Student: The target is a peptidylprolyl isomerase, with this sequence: MGVTVQQITPGNGQTYPKKGQVVVVHYTGTLENGQKFDSSRDRGQPFKFRIGHQEVIKGWDEGVAKMSIGERAILTCSPDYGYGAIGYPGVIPPNAKLIFDVELIKLE

The starting minibinder has this sequence: MTAEEIIAEIEQLIKFFNRIARMFERNLERYKELKRQGEEKHAQYHKETAEMLASILEAGPEMLADLLRQLREALQ

Co-folded model of the target and the binder:
């Protein structure tokens, strides 16, 4: 249960997000069956959020905090760290495990 | 389910909806900010996200009421 972070590309290993900082990421979200449900890369614009501030699902607040600048990783979020039993009708089914390919571009 | 199991489900449901509510507020704030900056495409994303979160929140009261009824029955 929770979120796991599987590194694809190492970051700088020194600069990690702290609660309250704005983080800038690219991401692609998929379901367990491989179906993409969202991607900042498709929109061509990075996504920004204030980490630890509950602007995003719990899996991101905890998982991205474990990444250093420049890191690319797969975040695997259990349903309770994602959209839970309700999901997002038409996009994310109930009780879905969510898989995110996330690149931490920078902190602002 | 046992009363203990039902209580645990209620606690998880409350925590989930509290987070969804905060995400709704933050995305609505981002929408308003980006609209002021003329960033229409980015703003639209946050508006759609907020609308989705609102639809999730609308399910909360009935789900909680169902669990509370189950708990009351289990405690008898």

Tutor: All structures and binding outcomes here are computed predictions, not experimental measurements.

Student: What does M23T do in the binder's first helix?

Tutor: The starting design has no reliable placement on the target, so Met23's partners are unknown. The variant ranks worse and is no easier to place. Threonine is shorter, more polar and less suited to a helix, any of which might matter.

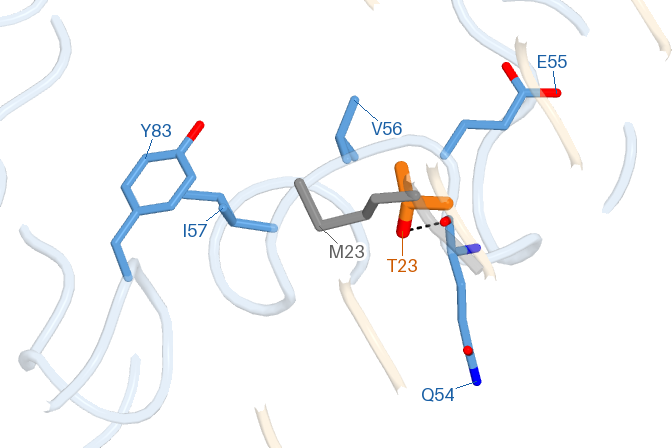
M23T, with the old side chain in gray, the new one in orange, and target residues including Glu55, Val56 and Ile57 in blue. The close-ups each come from a single predicted structure, whose polar contacts are dashed; some don't hold up in repeat predictions, and the text doesn't count them.

Student: And M23V, at the same position?

Tutor: Predicted affinity decreases, again without a dependable pose. Valine is nonpolar, so polarity alone is unlikely to explain both results; methionine's reach and flexibility may count.

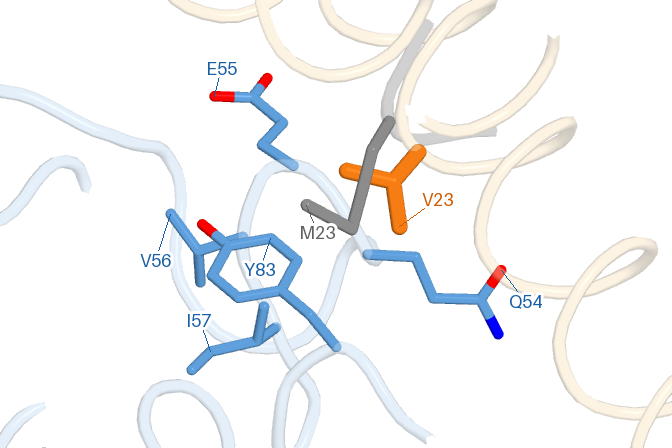
M23V beside target Glu55, Val56 and Ile57.

Student: What about M52W, in the second helix?

Tutor: Met52's contacts are likewise unknown, and the variant ranks about the same. Trp52 is modelled against target Tyr83, Tyr88 and Ile92, plausible company for an aromatic ring, but with no gain the starting design remains the baseline.

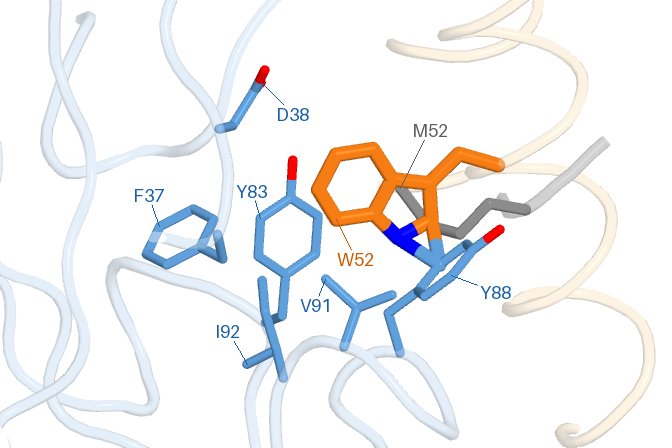
M52W with target residues including Tyr83, Tyr88 and Ile92.

Student: How does R22Y fare, in the first helix?

Tutor: Arg22 has no assignable partners, and predicted affinity is essentially unchanged. The pose stays uncertain, so contacts cannot explain why trading a charge for a ring matters so little.

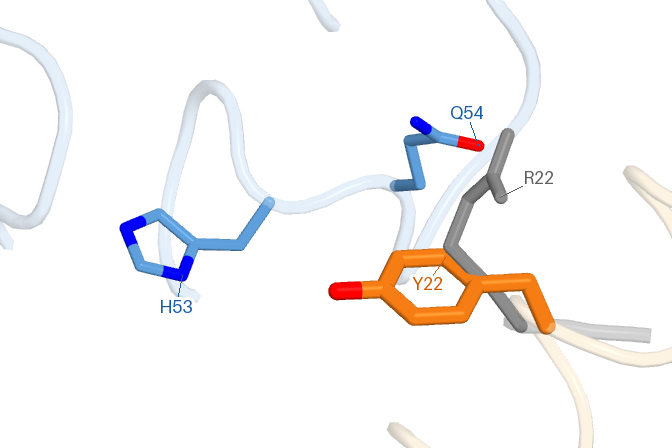
R22Y near target His53 and Gln54.

Student: And R26Q, one turn along?

Tutor: What Arg26 touches is unclear too. The variant ranks level with the baseline. Glutamine stays polar while dropping the charge, and the binder's placement remains unsettled.

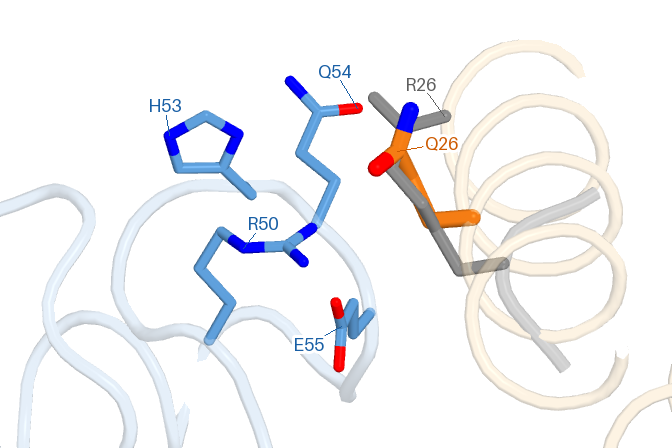
R26Q with target Arg50, His53, Gln54 and Glu55.

Student: What happens with R19P?

Tutor: Arg19 lies within the first helix, its partners undetermined. The modelled interaction gets weaker. There is no trustworthy pose to inspect, but proline lacks the backbone hydrogen that a helix uses for bonding, and probably distorts this one.

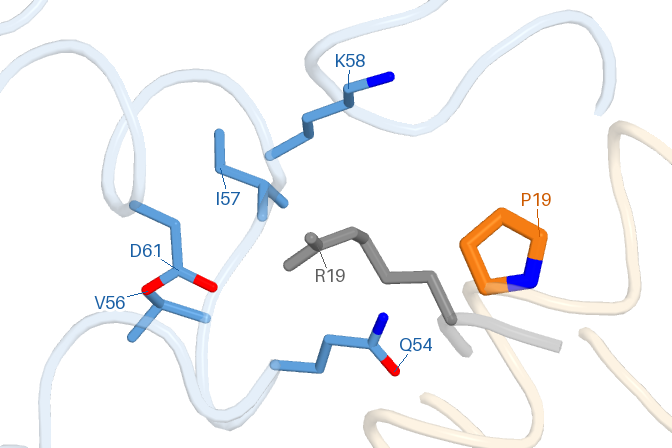
R19P near target Gln54, Val56 and Lys58.

Student: What does Y45L do?

Tutor: Tyr45 is in the second helix, with no established contacts. Predicted affinity holds about steady. Exchanging the ring for a branched, still sizeable hydrophobic group leaves the pose unresolved.

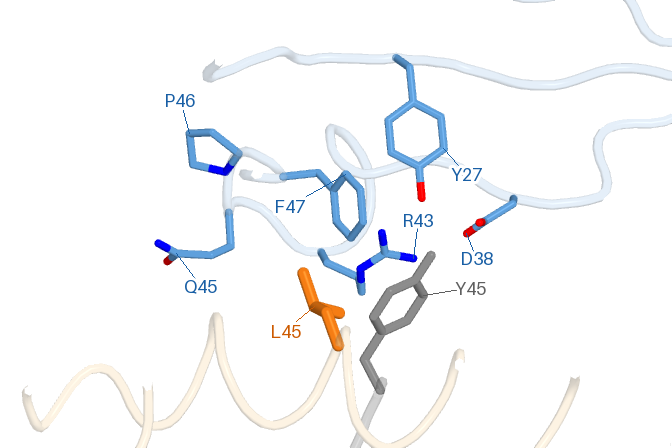
Y45L with target Tyr27, Asp38, Arg43 and Phe47.

Student: And I56K, further along that helix?

Tutor: Ile56's neighbours on the target are uncertain. This variant ranks lower, also without a clear placement. One possibility is that lysine puts a charge where a nonpolar surface is needed.

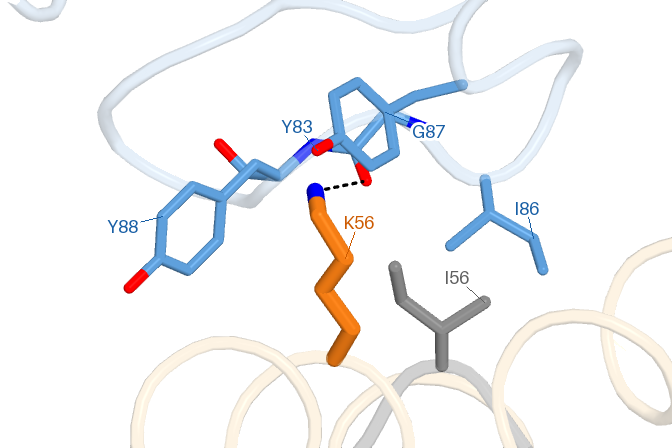
I56K beside target Tyr83, Ile86 and Tyr88.

Student: What about I20Q?

Tutor: Ile20, in the first helix, cannot be assigned partners either. The modelled interaction is about as strong as before. With the pose still in doubt, contacts do not explain why a polar amide is tolerated.

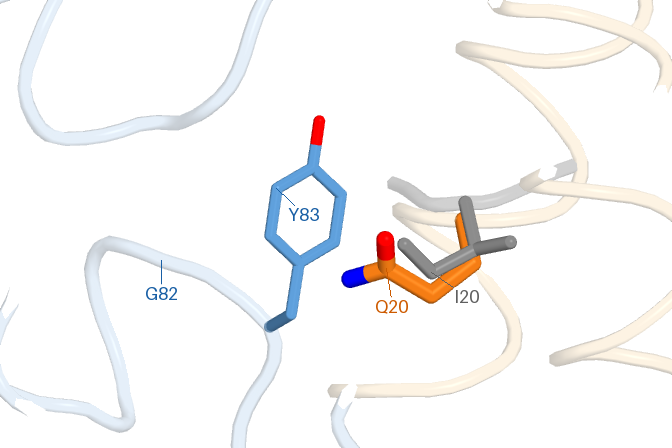
I20Q near target Gly82 and Tyr83.

Student: How does Y45A compare?

Tutor: It replaces the same unplaced Tyr45, and predicted affinity increases. The binder now has a credible pose, with Ala45 resting against target Phe47. Since leucine makes no difference, small size probably matters: a methyl group may let the helix approach where larger groups obstruct it. Y45A is carried forward into the baseline.

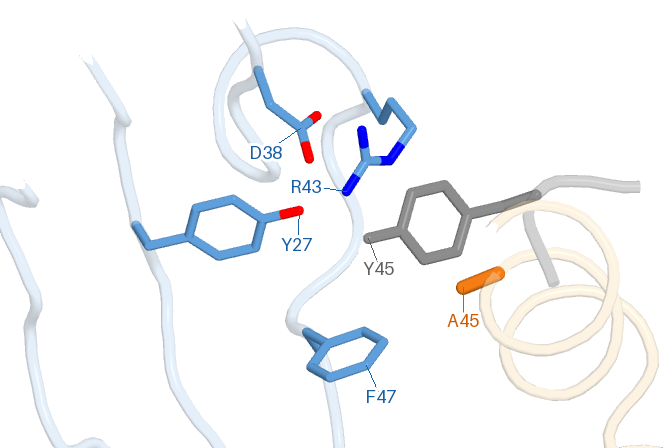
Y45A with target Tyr27, Asp38, Arg43 and Phe47.

Student: On that baseline, what does M63W do?

Tutor: Met63, in the second helix, lies against target Ala85 and Ile86. The ranking hardly moves. Trp63 meets the same loop residues, suggesting that its extra bulk finds nothing more to hold, and Met63 stays.

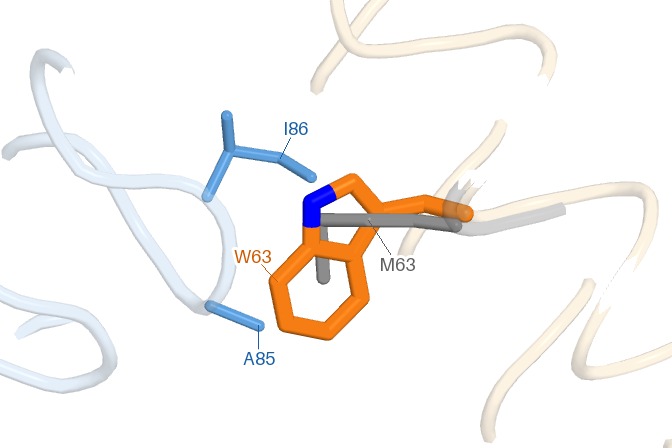
M63W beside target Ala85 and Ile86.

Student: What about M23L?

Tutor: In this baseline, Met23 nestles against target Glu55, Val56 and Ile57. The modelled interaction gets weaker, and the pose becomes unreliable. Leucine is similarly sized and hydrophobic, so its branched shape may fit this loop less well than a flexible chain.

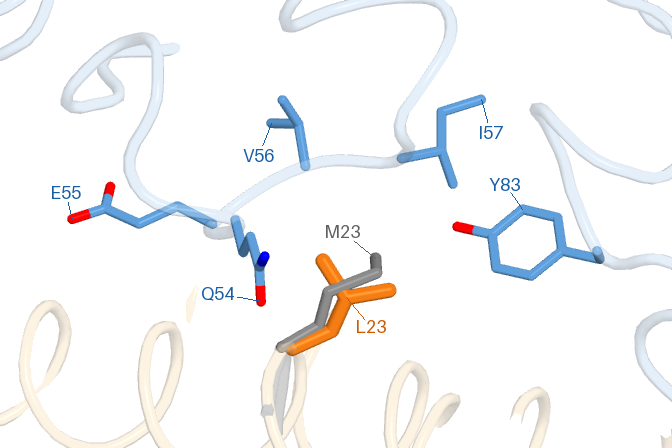
M23L with target Glu55, Val56 and Ile57.

Student: And I56W?

Tutor: Ile56 sits among target Tyr83, Ile86 and Tyr88. The variant ranks worse and can no longer be placed with confidence. Together with the lysine result, this suggests a hydrophobic patch that suits a compact nonpolar group better than a long charged or bulky one.

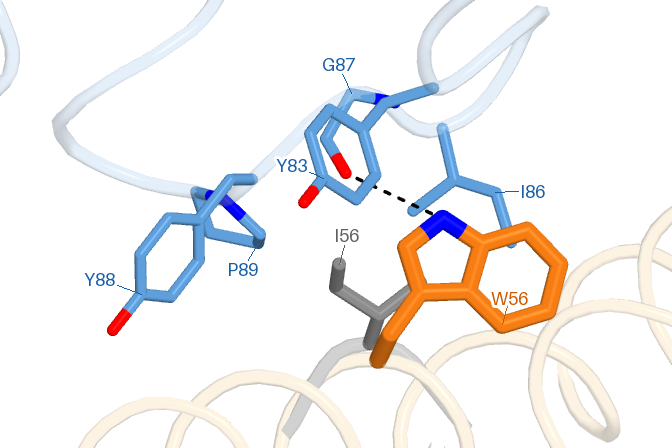
I56W near target Tyr83, Ile86, Tyr88 and Pro89.

Student: What happens with M23Y?

Tutor: This again replaces the methionine touching target Glu55, Val56 and Ile57. Predicted affinity decreases sharply, and no dependable pose remains. A rigid ring probably crowds the loop. Threonine, valine, leucine and tyrosine all lack methionine's slender, unbranched shape, which may be their common problem.

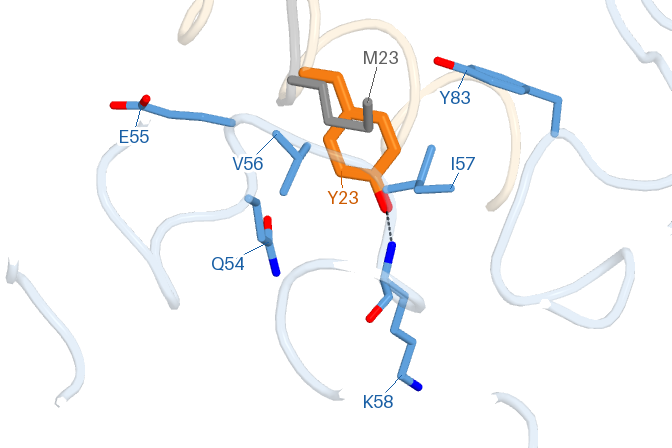
M23Y beside target Glu55, Val56, Ile57 and Tyr83.

Student: How does R26T fare?

Tutor: Arg26 leans on target Glu55. The variant ranks lower. Thr26 still touches that glutamate, but binder Arg30 loses its salt bridge to it. That loss, or threonine's poor fit in helices, may be responsible. Arg26's own charge is a less convincing explanation, because glutamine is tolerated in the starting design.

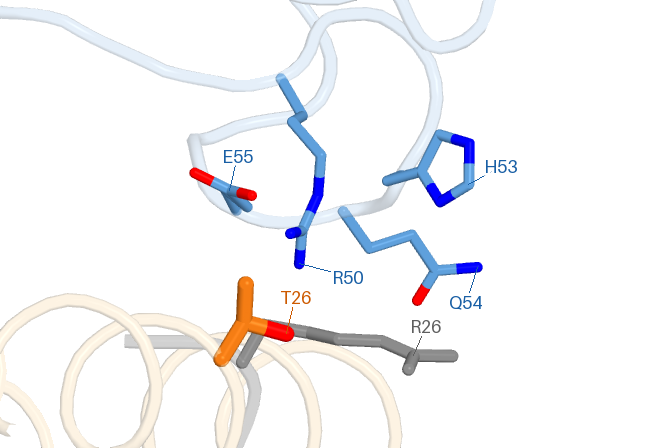
R26T with target Arg50, His53, Gln54 and Glu55.

Student: What does H46G do, in the second helix?

Tutor: His46 contacts target Phe47 and hydrogen bonds to the backbone of target Lys48. Predicted affinity decreases, and the placement turns uncertain. Glycine has no side chain to make either contact, and it may also loosen the helix.

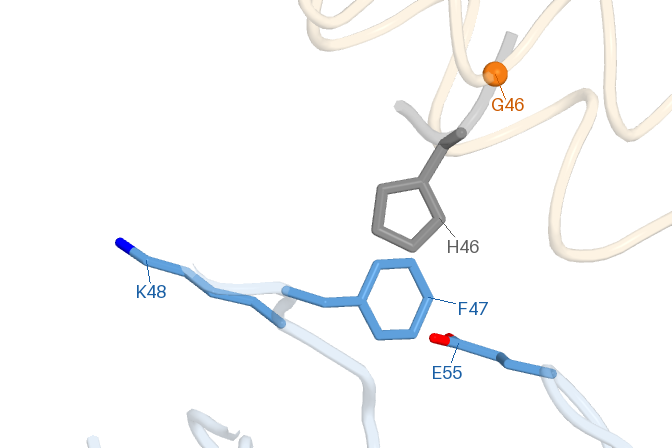
H46G near target Phe47, Lys48 and Glu55.

Student: And R22K?

Tutor: Arg22 lies along target Gln54 and hydrogen bonds to it. The variant ranks about the same. Lys22 keeps the contact without the bond, while binder Arg26 gains a hydrogen bond to target His53. These changes may offset each other, though the tyrosine result also suggests an undemanding position. The baseline keeps Arg22.

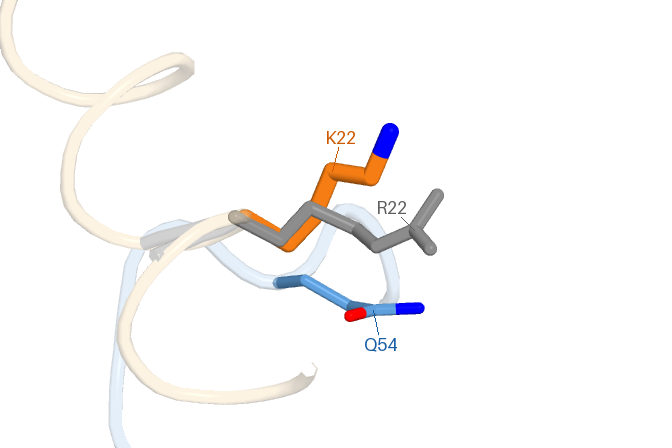
R22K beside target Gln54.

Student: What about F16D, in the first helix?

Tutor: Phe16 presses against target Tyr83, Gly84 and Ile86. With the substitution, the modelled interaction gets much stronger. Asp16 touches target Gly84 and hydrogen bonds to the backbone of Ala85. A short carboxylate can accept a bond from a loop's backbone amide, which a phenyl ring cannot match.

Other contacts shift too. Binder Arg19 leaves target Gln54, Val56 and Lys58 and bonds to the backbone of target Gly82. Binder Asn27 now meets target Glu55, and binder His42 meets target Val22. The gain may therefore reflect both the new bond and a reseating of the helices. F16D is kept.

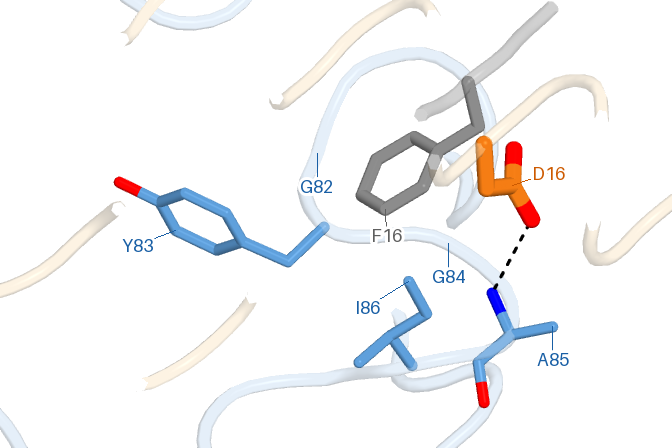
F16D with target Gly82, Tyr83, Gly84, Ala85 and Ile86.

Student: Which design ranks best overall?

Tutor: The one carrying Y45A and F16D, which ranks far higher than the start and has a confidently predicted interface. Its sequence is: MTAEEIIAEIEQLIKDFNRIARMFERNLERYKELKRQGEEKHAQAHKETAEMLASILEAGPEMLADLLRQLREALQ

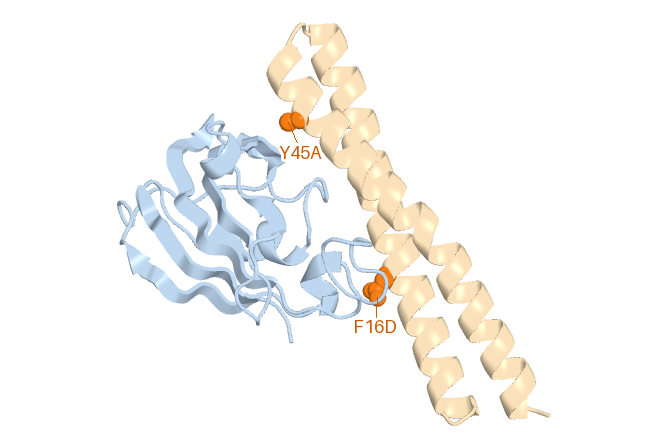
The whole final complex, with the target in pale blue, the binder in pale orange, and the binder's Asp16 and Ala45 side chains as orange spheres.

Student: So what does this target want from a binder?

Tutor: Along the target's stretch from Asp80 to Pro89, the predictions favor polar groups for the backbone and nonpolar ones for the side chains. Binder Asp16 bonds to the backbone of target Ala85, and binder Arg19 to that of target Asp80 and Gly82. Binder Leu13, Phe17, Ile20, Ile56 and Met63 gather around target Ile86, while binder Met52 and Ile56 cover target Tyr83 and Tyr88.

At the target's Val56 and Ile57, they favor a flexible methionine at binder position 23. Nearby, binder Asn27, Arg30 and His46 engage target Glu55, and binder Glu33 forms a salt bridge with target Arg50, though of these only His46 is tested by a substitution. Binder position 45 does best with a small residue, apparently for clearance, since Ala45 makes no contact in the final complex.

The predictions argue against branched or aromatic replacements for binder Met23, lysine or tryptophan at 56, and poor helix formers such as proline at 19, threonine at 26 and glycine at 46. Tryptophan at 52 or 63 brings no predicted gain. What they favor is side chains sized to the available space, with hydrogen bonding partners where the target offers its backbone.